# Minibinder design review: the propane 2-monooxygenase effector component

The starting design was a helical minibinder of 63 residues, with its second and third helices set against the effector component of propane 2-monooxygenase from Rhodococcus jostii. All structures and binding outcomes here are predictions, with no affinity measurements behind them.

Target sequence: MSMQFGSSTEFSNMCGVTLMNTPIGRVVAEVMGAKDGVELTEYPSMIRVDGQRLLDFDYEELTDALGQEFDGSIFEEISSTHYGRMVHLDEKTLLFASPEDAAEYIGFDLTAQ

Starting binder sequence: SSLEEAIEEMIKMGKELAEKDPEIKREFKRFMRKLKENDFTEEDLYILAQQKLNDFRRFLASQ

This is the structural model for those sequences.
């Protein structure tokens, strides 16, 4: 008998994304790392950003911090791998720990398979 | 080598998950393209492969 159990509750509350350790990636990591429940792990070429339940990458906030326009194209350029369900909107990228929360937030058209 | 083993395992798991989840399929394809198009060191490739494997495992645990 084998099953995945016991630990799933702990993982179901977390989400995370790995960013490139570039000037832009460092600004994004600094903005996110100042938020409650967000942890940063720095590597030579990458910065890992882990959060609880939701990571909200708000483009207006990141634009202000960066001093130049930040959008979804730039987010995709600096991100590499993640866990959780990622939702790409015009004004932000959301990374949810729970697929149900992601589906409820955006409706059927954005979660269509 | 440990790098080759990590990459082989990551590719195997990515293909298996991509068959079951369209979002994983799209993101895995993008991830693999990023690995090929960037000039990562072997250490960075190992870290990325391990992180991707861990992210796949976390996804499976959340099912």
């Amino acid at each position: 008998m084998s099953m995945q159990f016991g630990s799933s509750t702990e993982f179901s509350n977390m989400c995370g994304v790995t960013l490139m350790n570039t000037p832009i990636g460092r600004v994004v990591a600094e903005v996110m790392g100042a938020k409650d429940g967000v942890e940063l792990t720095e590597y030579p070429s990458m910065i890992r950003v882990d959060g609880q339940r939701l990571l909200d990458f708000d483009y207006e906030e990141l634009t202000d911090a960066l001093g130049q326009e930040f959008d979804g194209s730039i987010f995709e350029e600096i991100s590499s791998t993640h866990y959780g369900r990622m939702v790409h909107l015009d004004e932000k990228t959301l990374l949810f720990a729970s697929p149900e929360d992601a589906a409820e937030y955006i409706g059927f058209d954005l979660t269509a398979q | 080598s440990s790098l080759e083993e990590a990459i082989e395992e990551m590719i195997k798991m990515g293909k298996e998950l991509a068959e079951k989840d369209p979002e994983i399929k799209r993101e895995f394809k993008r991830f693999m393209r990023k690995l090929k198009e960037n000039d990562f060191t072997e250490e960075d490739l190992y870290i990325l492969a391990q992180q991707k494997l861990n992210d796949f495992r976390r996804f499976l645990a959340s099912q």

On binder helix 2, E23 formed a salt bridge with target R85, F31 rested on target S80 and T81, and R30 and K34 hydrogen-bonded to the target backbone around E76 and S79. Binder F40, in the following loop, lay against target M20. On helix 3, binder D44, I47 and L48 gathered around target M46, while binder Q51, K52, D55 and R58 made polar contacts with target T18, T81, R48 and Y83, respectively. Each candidate carried binder mutations made on the parent sequence, meaning the best design up to that point.

1. With D44E and F59Y, the candidate was predicted to bind about as tightly as the parent sequence. The longer acid at position 44 kept its contacts with target S45 and M46 and also reached target Y43 and the backbone of S45. Neither ring at position 59 had a steady partner. The pose shifted, trading some helix 2 contacts for others, and the mutations were not retained.

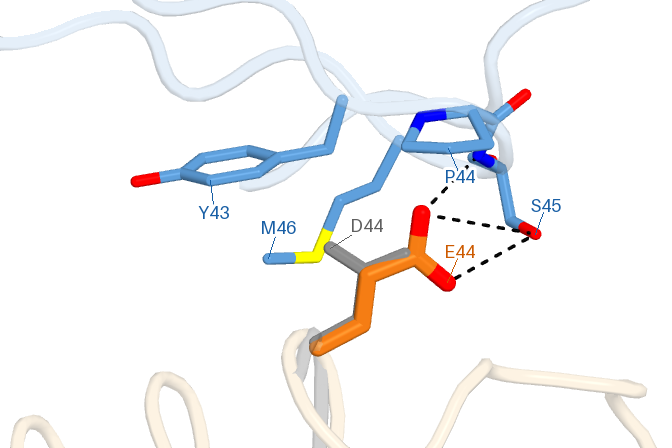
D44E beside target Y43, P44, S45 and M46, with the old binder overlaid on the new pose, the old side chain gray, the new one orange and target residues blue. Throughout, dashed lines are the polar contacts of just the one model drawn; the text goes by what most predictions agree on, which may be fewer bonds.

2. The combination of I24L, D39I and D44E was predicted to bind more tightly. Binder E44 again extended to target Y43, and the loop backbone at I39 gained a hydrogen bond to target S45. Position 24 had no lasting contact before or after. In the shifted pose, binder R30 and R33 formed salt bridges with target E76. Better seating of the loop may have helped, though no mutation was isolated. This candidate became the parent sequence.

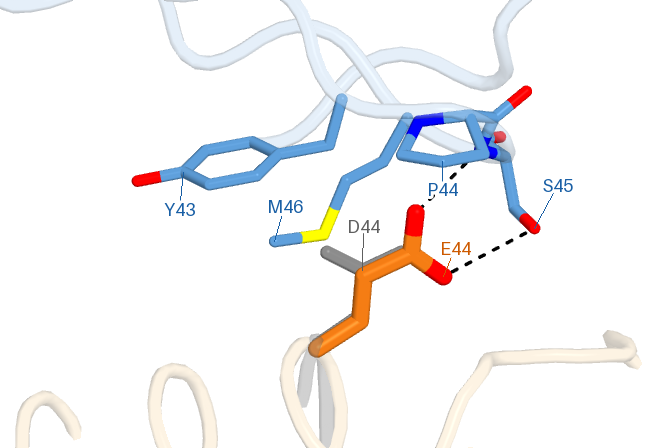
D44E near target Y43, P44, S45 and M46, with the old binder overlaid on the new pose.

3. I39D, E44D and Q50E together weakened predicted binding. The two reversions removed the loop's backbone hydrogen bond to target S45 and the reach to target Y43, and binder R33 parted from target E76 as the pose moved. Position 50 had no steady partner as either amide or acid. The result supported a role for I39 and E44, although the added charge at position 50 could also have contributed.

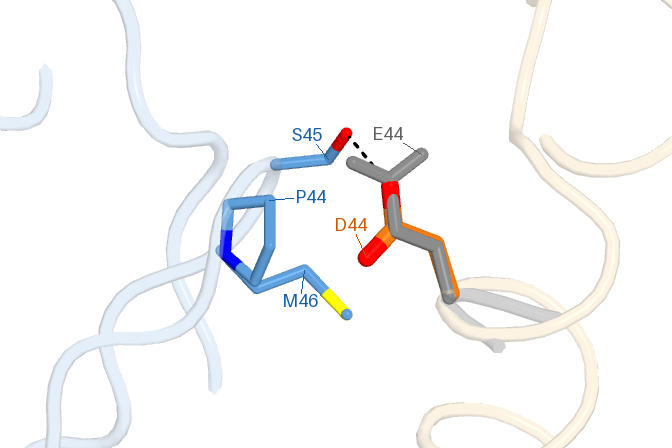
E44D near target P44, S45 and M46, with the old binder overlaid on the new pose.

4. Q51A alone was predicted to bind much more weakly. In the parent sequence, this helix 3 glutamine hydrogen-bonded to target R48, whereas alanine only grazed target R48 and Y83. Binder F40 also lost its packing against target M20. A methyl group probably offered too little reach and no polar partner for this part of the target's strands.

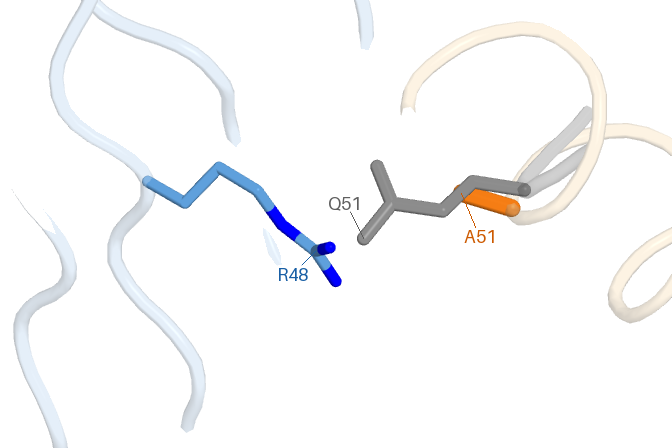
Q51A shown with target R48.

5. The F59D candidate was predicted to bind more weakly. Binder F59, near the end of helix 3, lay against target P99 in the parent sequence. Aspartate instead formed a salt bridge with target R85, and binder I39 lost its hydrogen bond to target S45. The new charge pair apparently did not make up for the aromatic packing against proline.

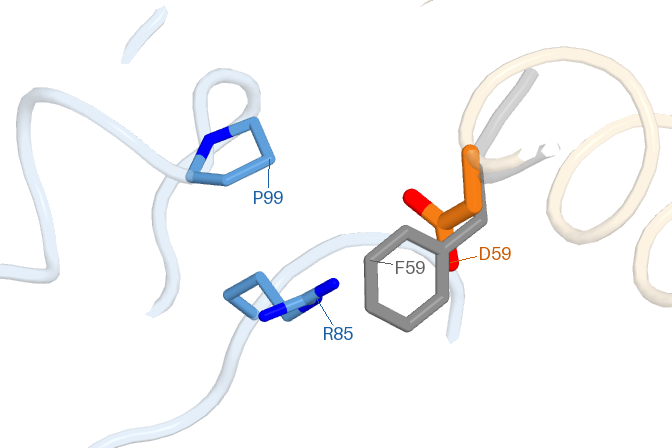
F59D shown with target R85 and P99.

6. K12E left predicted binding essentially unchanged. Neither lysine nor glutamate at this helix 1 position held a contact with the target, which may explain why the charge reversal was tolerated. Binder R30 gained hydrogen bonds to the target backbone, while binder N38 lost one to target S80. The parent sequence stayed as it was.

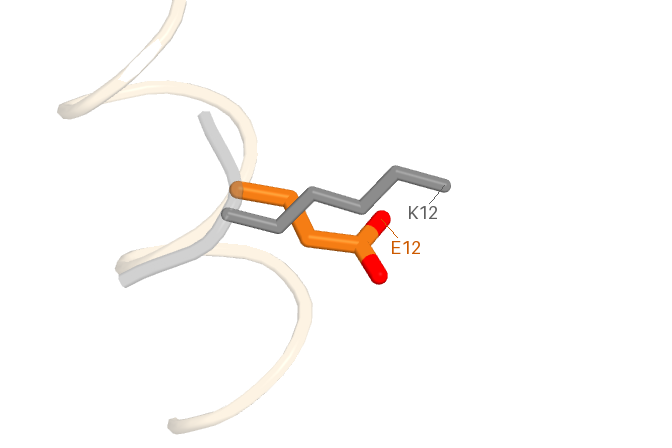
K12E, with no target residue near enough to draw.

7. Pairing I47Y with L48N gave much weaker predicted binding. On helix 3, isoleucine had rested on target Y43, and leucine on target T18 and M46. The tyrosine met target M46 instead, while the asparagine hydrogen-bonded to target T18, R48 and T81. Polar groups must shed water to enter an interface, so these bonds may have been poor compensation for the aliphatic packing. Either mutation could have driven the loss.

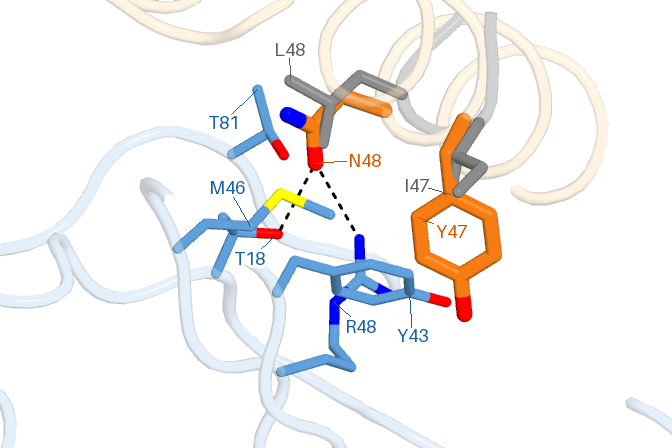
I47Y and L48N among target T18, Y43, M46, R48 and T81.

8. With Q51M, the binder was predicted to bind far more weakly. Methionine is similar to glutamine in length but lacks the amide that hydrogen-bonded to target R48, suggesting that reach alone was insufficient. The complex could not be modelled reliably, so the methionine's contacts remained unknown.

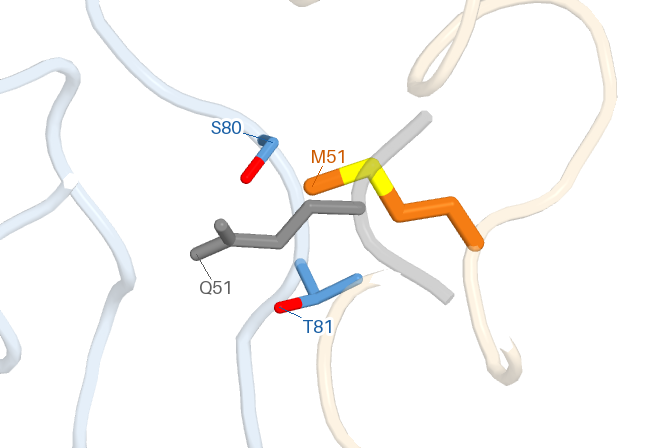
Q51M near target S80 and T81, with the old binder overlaid on the new pose.

9. A18S combined with Q51A was predicted to bind much more weakly. Position 18, on helix 1, engaged the target in neither form. Alanine at position 51 again gave up the hydrogen bond and merely brushed target R48. Since Q51A had caused a large loss alone, it was the likely cause here.

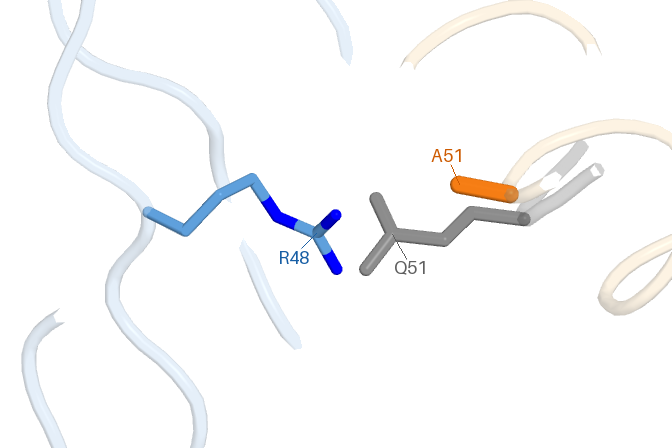
Q51A beside target R48.

10. For Q51P with R57K, predicted binding was far weaker. No dependable placement of the binder emerged. Proline removed the amide that bonded to target R48 and may also have distorted helix 3, since it cannot donate a backbone hydrogen bond. Binder R57 had lacked a steady partner, making the proline the more plausible cause.

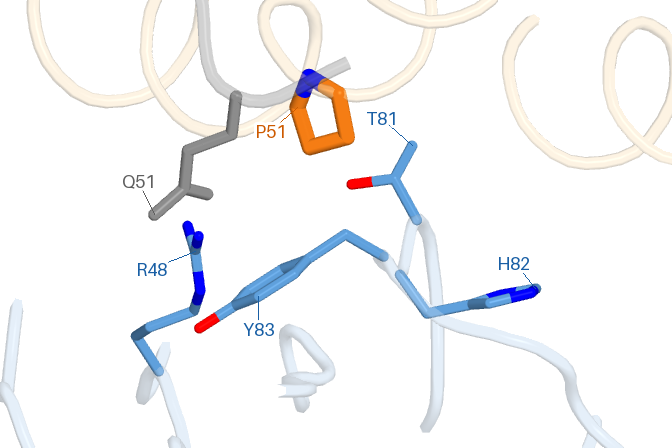
Q51P shown with target R48, T81, H82 and Y83.

11. The candidate carrying F40I, L48S and K52N was predicted to bind much more weakly. Binder F40 had covered target M20 and M46, binder L48 had met target T18 and M46, and binder K52 had hydrogen-bonded to the backbone of target H82. Shrinking all three probably stripped away central contacts, but the new pose was too uncertain to interpret and the mutations' effects could not be separated.

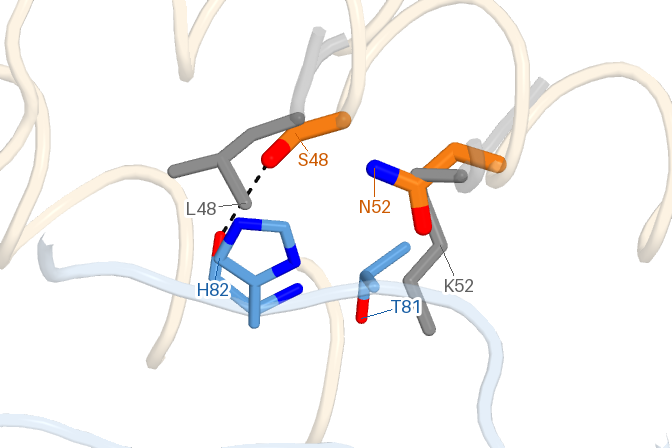
L48S and K52N near target T81 and H82, with the old binder overlaid on the new pose.

12. F59G sharply weakened predicted binding. It removed the ring that lay against target P99, and no trustworthy pose was found. Glycine offers no side chain for packing and tends to destabilize helices, so both effects may have contributed.

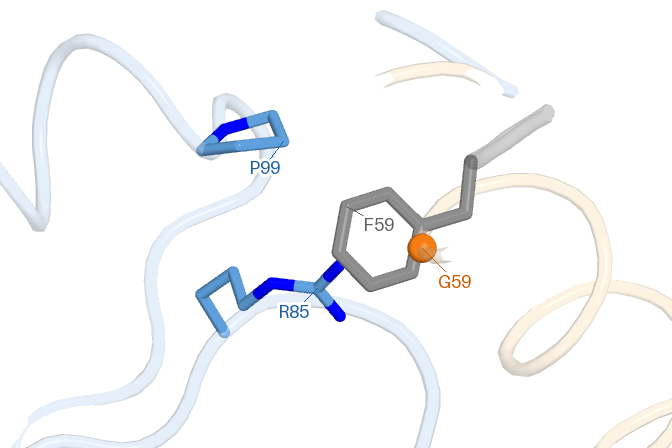
F59G shown with target R85 and P99.

13. F59Y alone was predicted to bind more tightly. Tyrosine preserved the packing against target P99, while neighbouring binder R58 gained packing and a backbone hydrogen bond with target A97. Taken with the aspartate and glycine results, this suggested a preference for an aromatic ring, though no hydrogen bond from the hydroxyl explained the gain. The mutation had brought no net benefit alongside D44E in candidate 1, where the ring had no steady contact. This time it entered the parent sequence.

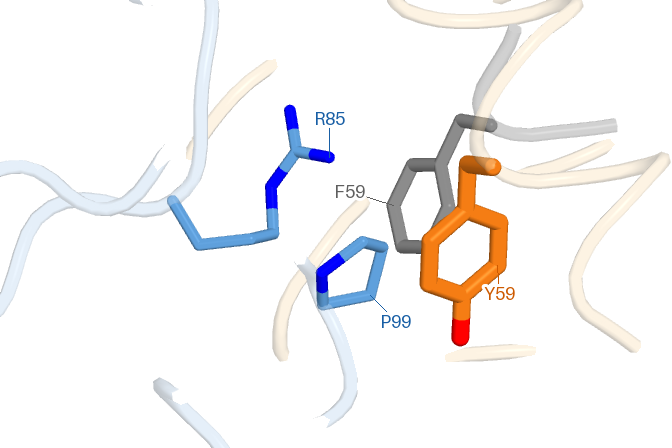
F59Y shown with target R85 and P99.

14. Adding A6E and K12E produced tighter predicted binding. Both positions lay on helix 1, without steady target contacts before or after. Elsewhere, binder E23 gained a salt bridge with target R85, binder L48 settled against target T18 and T81, and binder K52 no longer sat near the like charge of target R85. An indirect effect of the extra negative charge was possible, but unproven. K12E had been neutral on an earlier parent sequence and A6E was never tried alone. Both were carried forward.

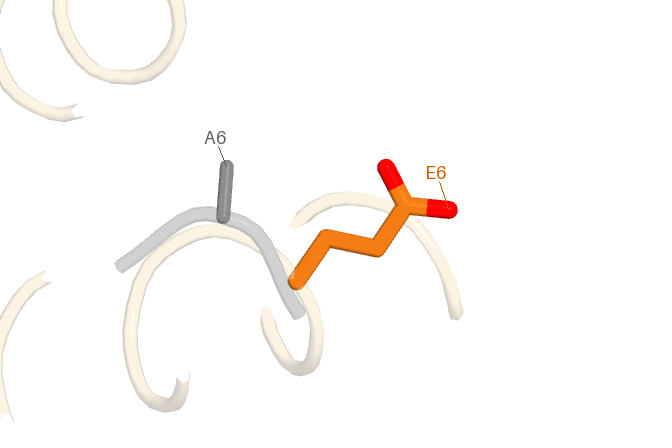
A6E, with the old binder overlaid on the new pose and no target residue near enough to draw.

15. With E27Q, K34L and N54Y, the candidate was predicted to bind more weakly. Position 54, previously unengaged, now packed against target M3, F11 and Y83 and hydrogen-bonded to target S12 in a shifted pose. However, E27Q removed a salt bridge with target R85, leaving only a glancing contact with target H82. K34L offered packing against target S80 and T81 but gave up a salt bridge with target E76 and hydrogen bonds to the target backbone. The helix 2 losses probably outweighed the tyrosine's new contacts.

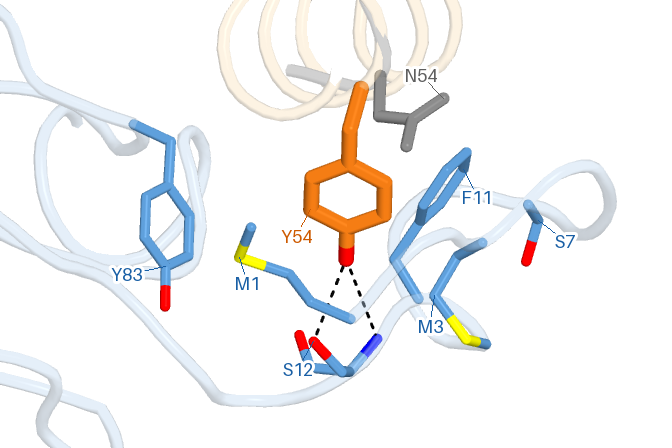
N54Y among target M1, M3, S7, F11, S12 and Y83.

16. R57K made no appreciable difference to predicted binding. It preserved the positive charge at a helix 3 position where neither residue steadily touched the target. Binder R58 picked up contacts with target S12 without evident benefit, and the mutation was not kept.

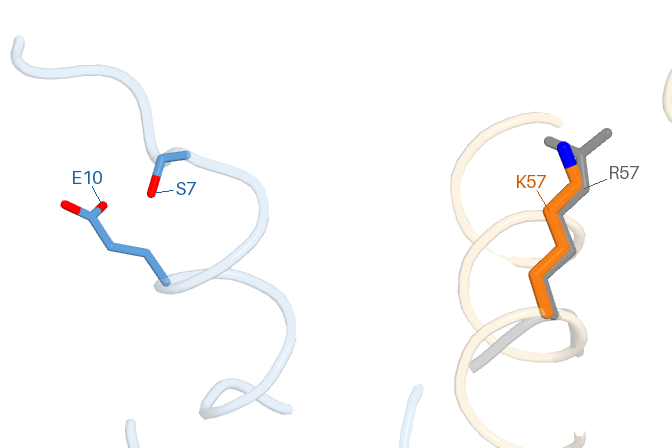
R57K shown with target S7 and E10.

Candidate 14 was the best design overall. It carried A6E, K12E, I24L, D39I, D44E and F59Y, had a confidently modelled interface, and was predicted to bind far more tightly than the starting design.

Final binder sequence: SSLEEEIEEMIEMGKELAEKDPELKREFKRFMRKLKENIFTEEELYILAQQKLNDFRRYLASQ

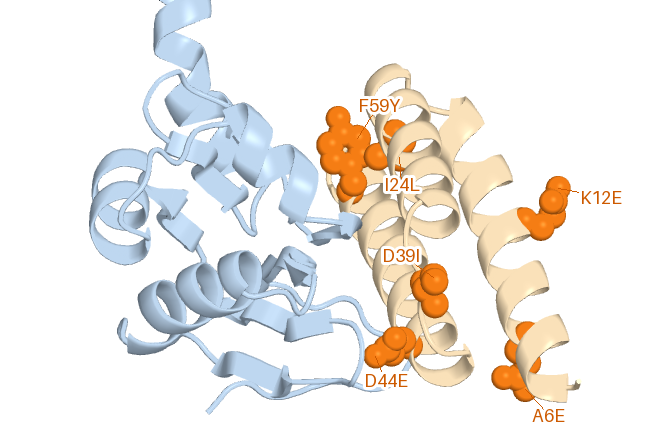
The whole final complex, with the target pale blue, the binder pale orange and side chains that differ from the start as orange spheres.

The predictions favored a hydrophobic centre, with binder F40, I47 and L48 covering target T18, M20, Y43, M46 and T81. Beside it, they favored binder I39 and E44 together, with a backbone hydrogen bond and a long acidic side chain engaging target S45. On helix 2, the preferred arrangement placed acidic E23 and E27 opposite target R85, and basic R30, R33 and K34 opposite target E76. These preferences rested on modelled contacts and combined mutations. Binder K52, D55 and R58 added hydrogen bonds to the target backbone, but were not tested individually.

Single mutations gave the clearest guidance. The predictions favored an aromatic residue at binder position 59, preferably tyrosine, against target P99. They also favored glutamine at position 51, whose partner changed from target R48 to target Y83 in the final model, so its fit may have mattered as much as any one hydrogen bond. They argued against alanine, methionine or proline at position 51, aspartate or glycine at position 59, and combinations that made the hydrophobic centre smaller or more polar or removed the salt bridges of helix 2.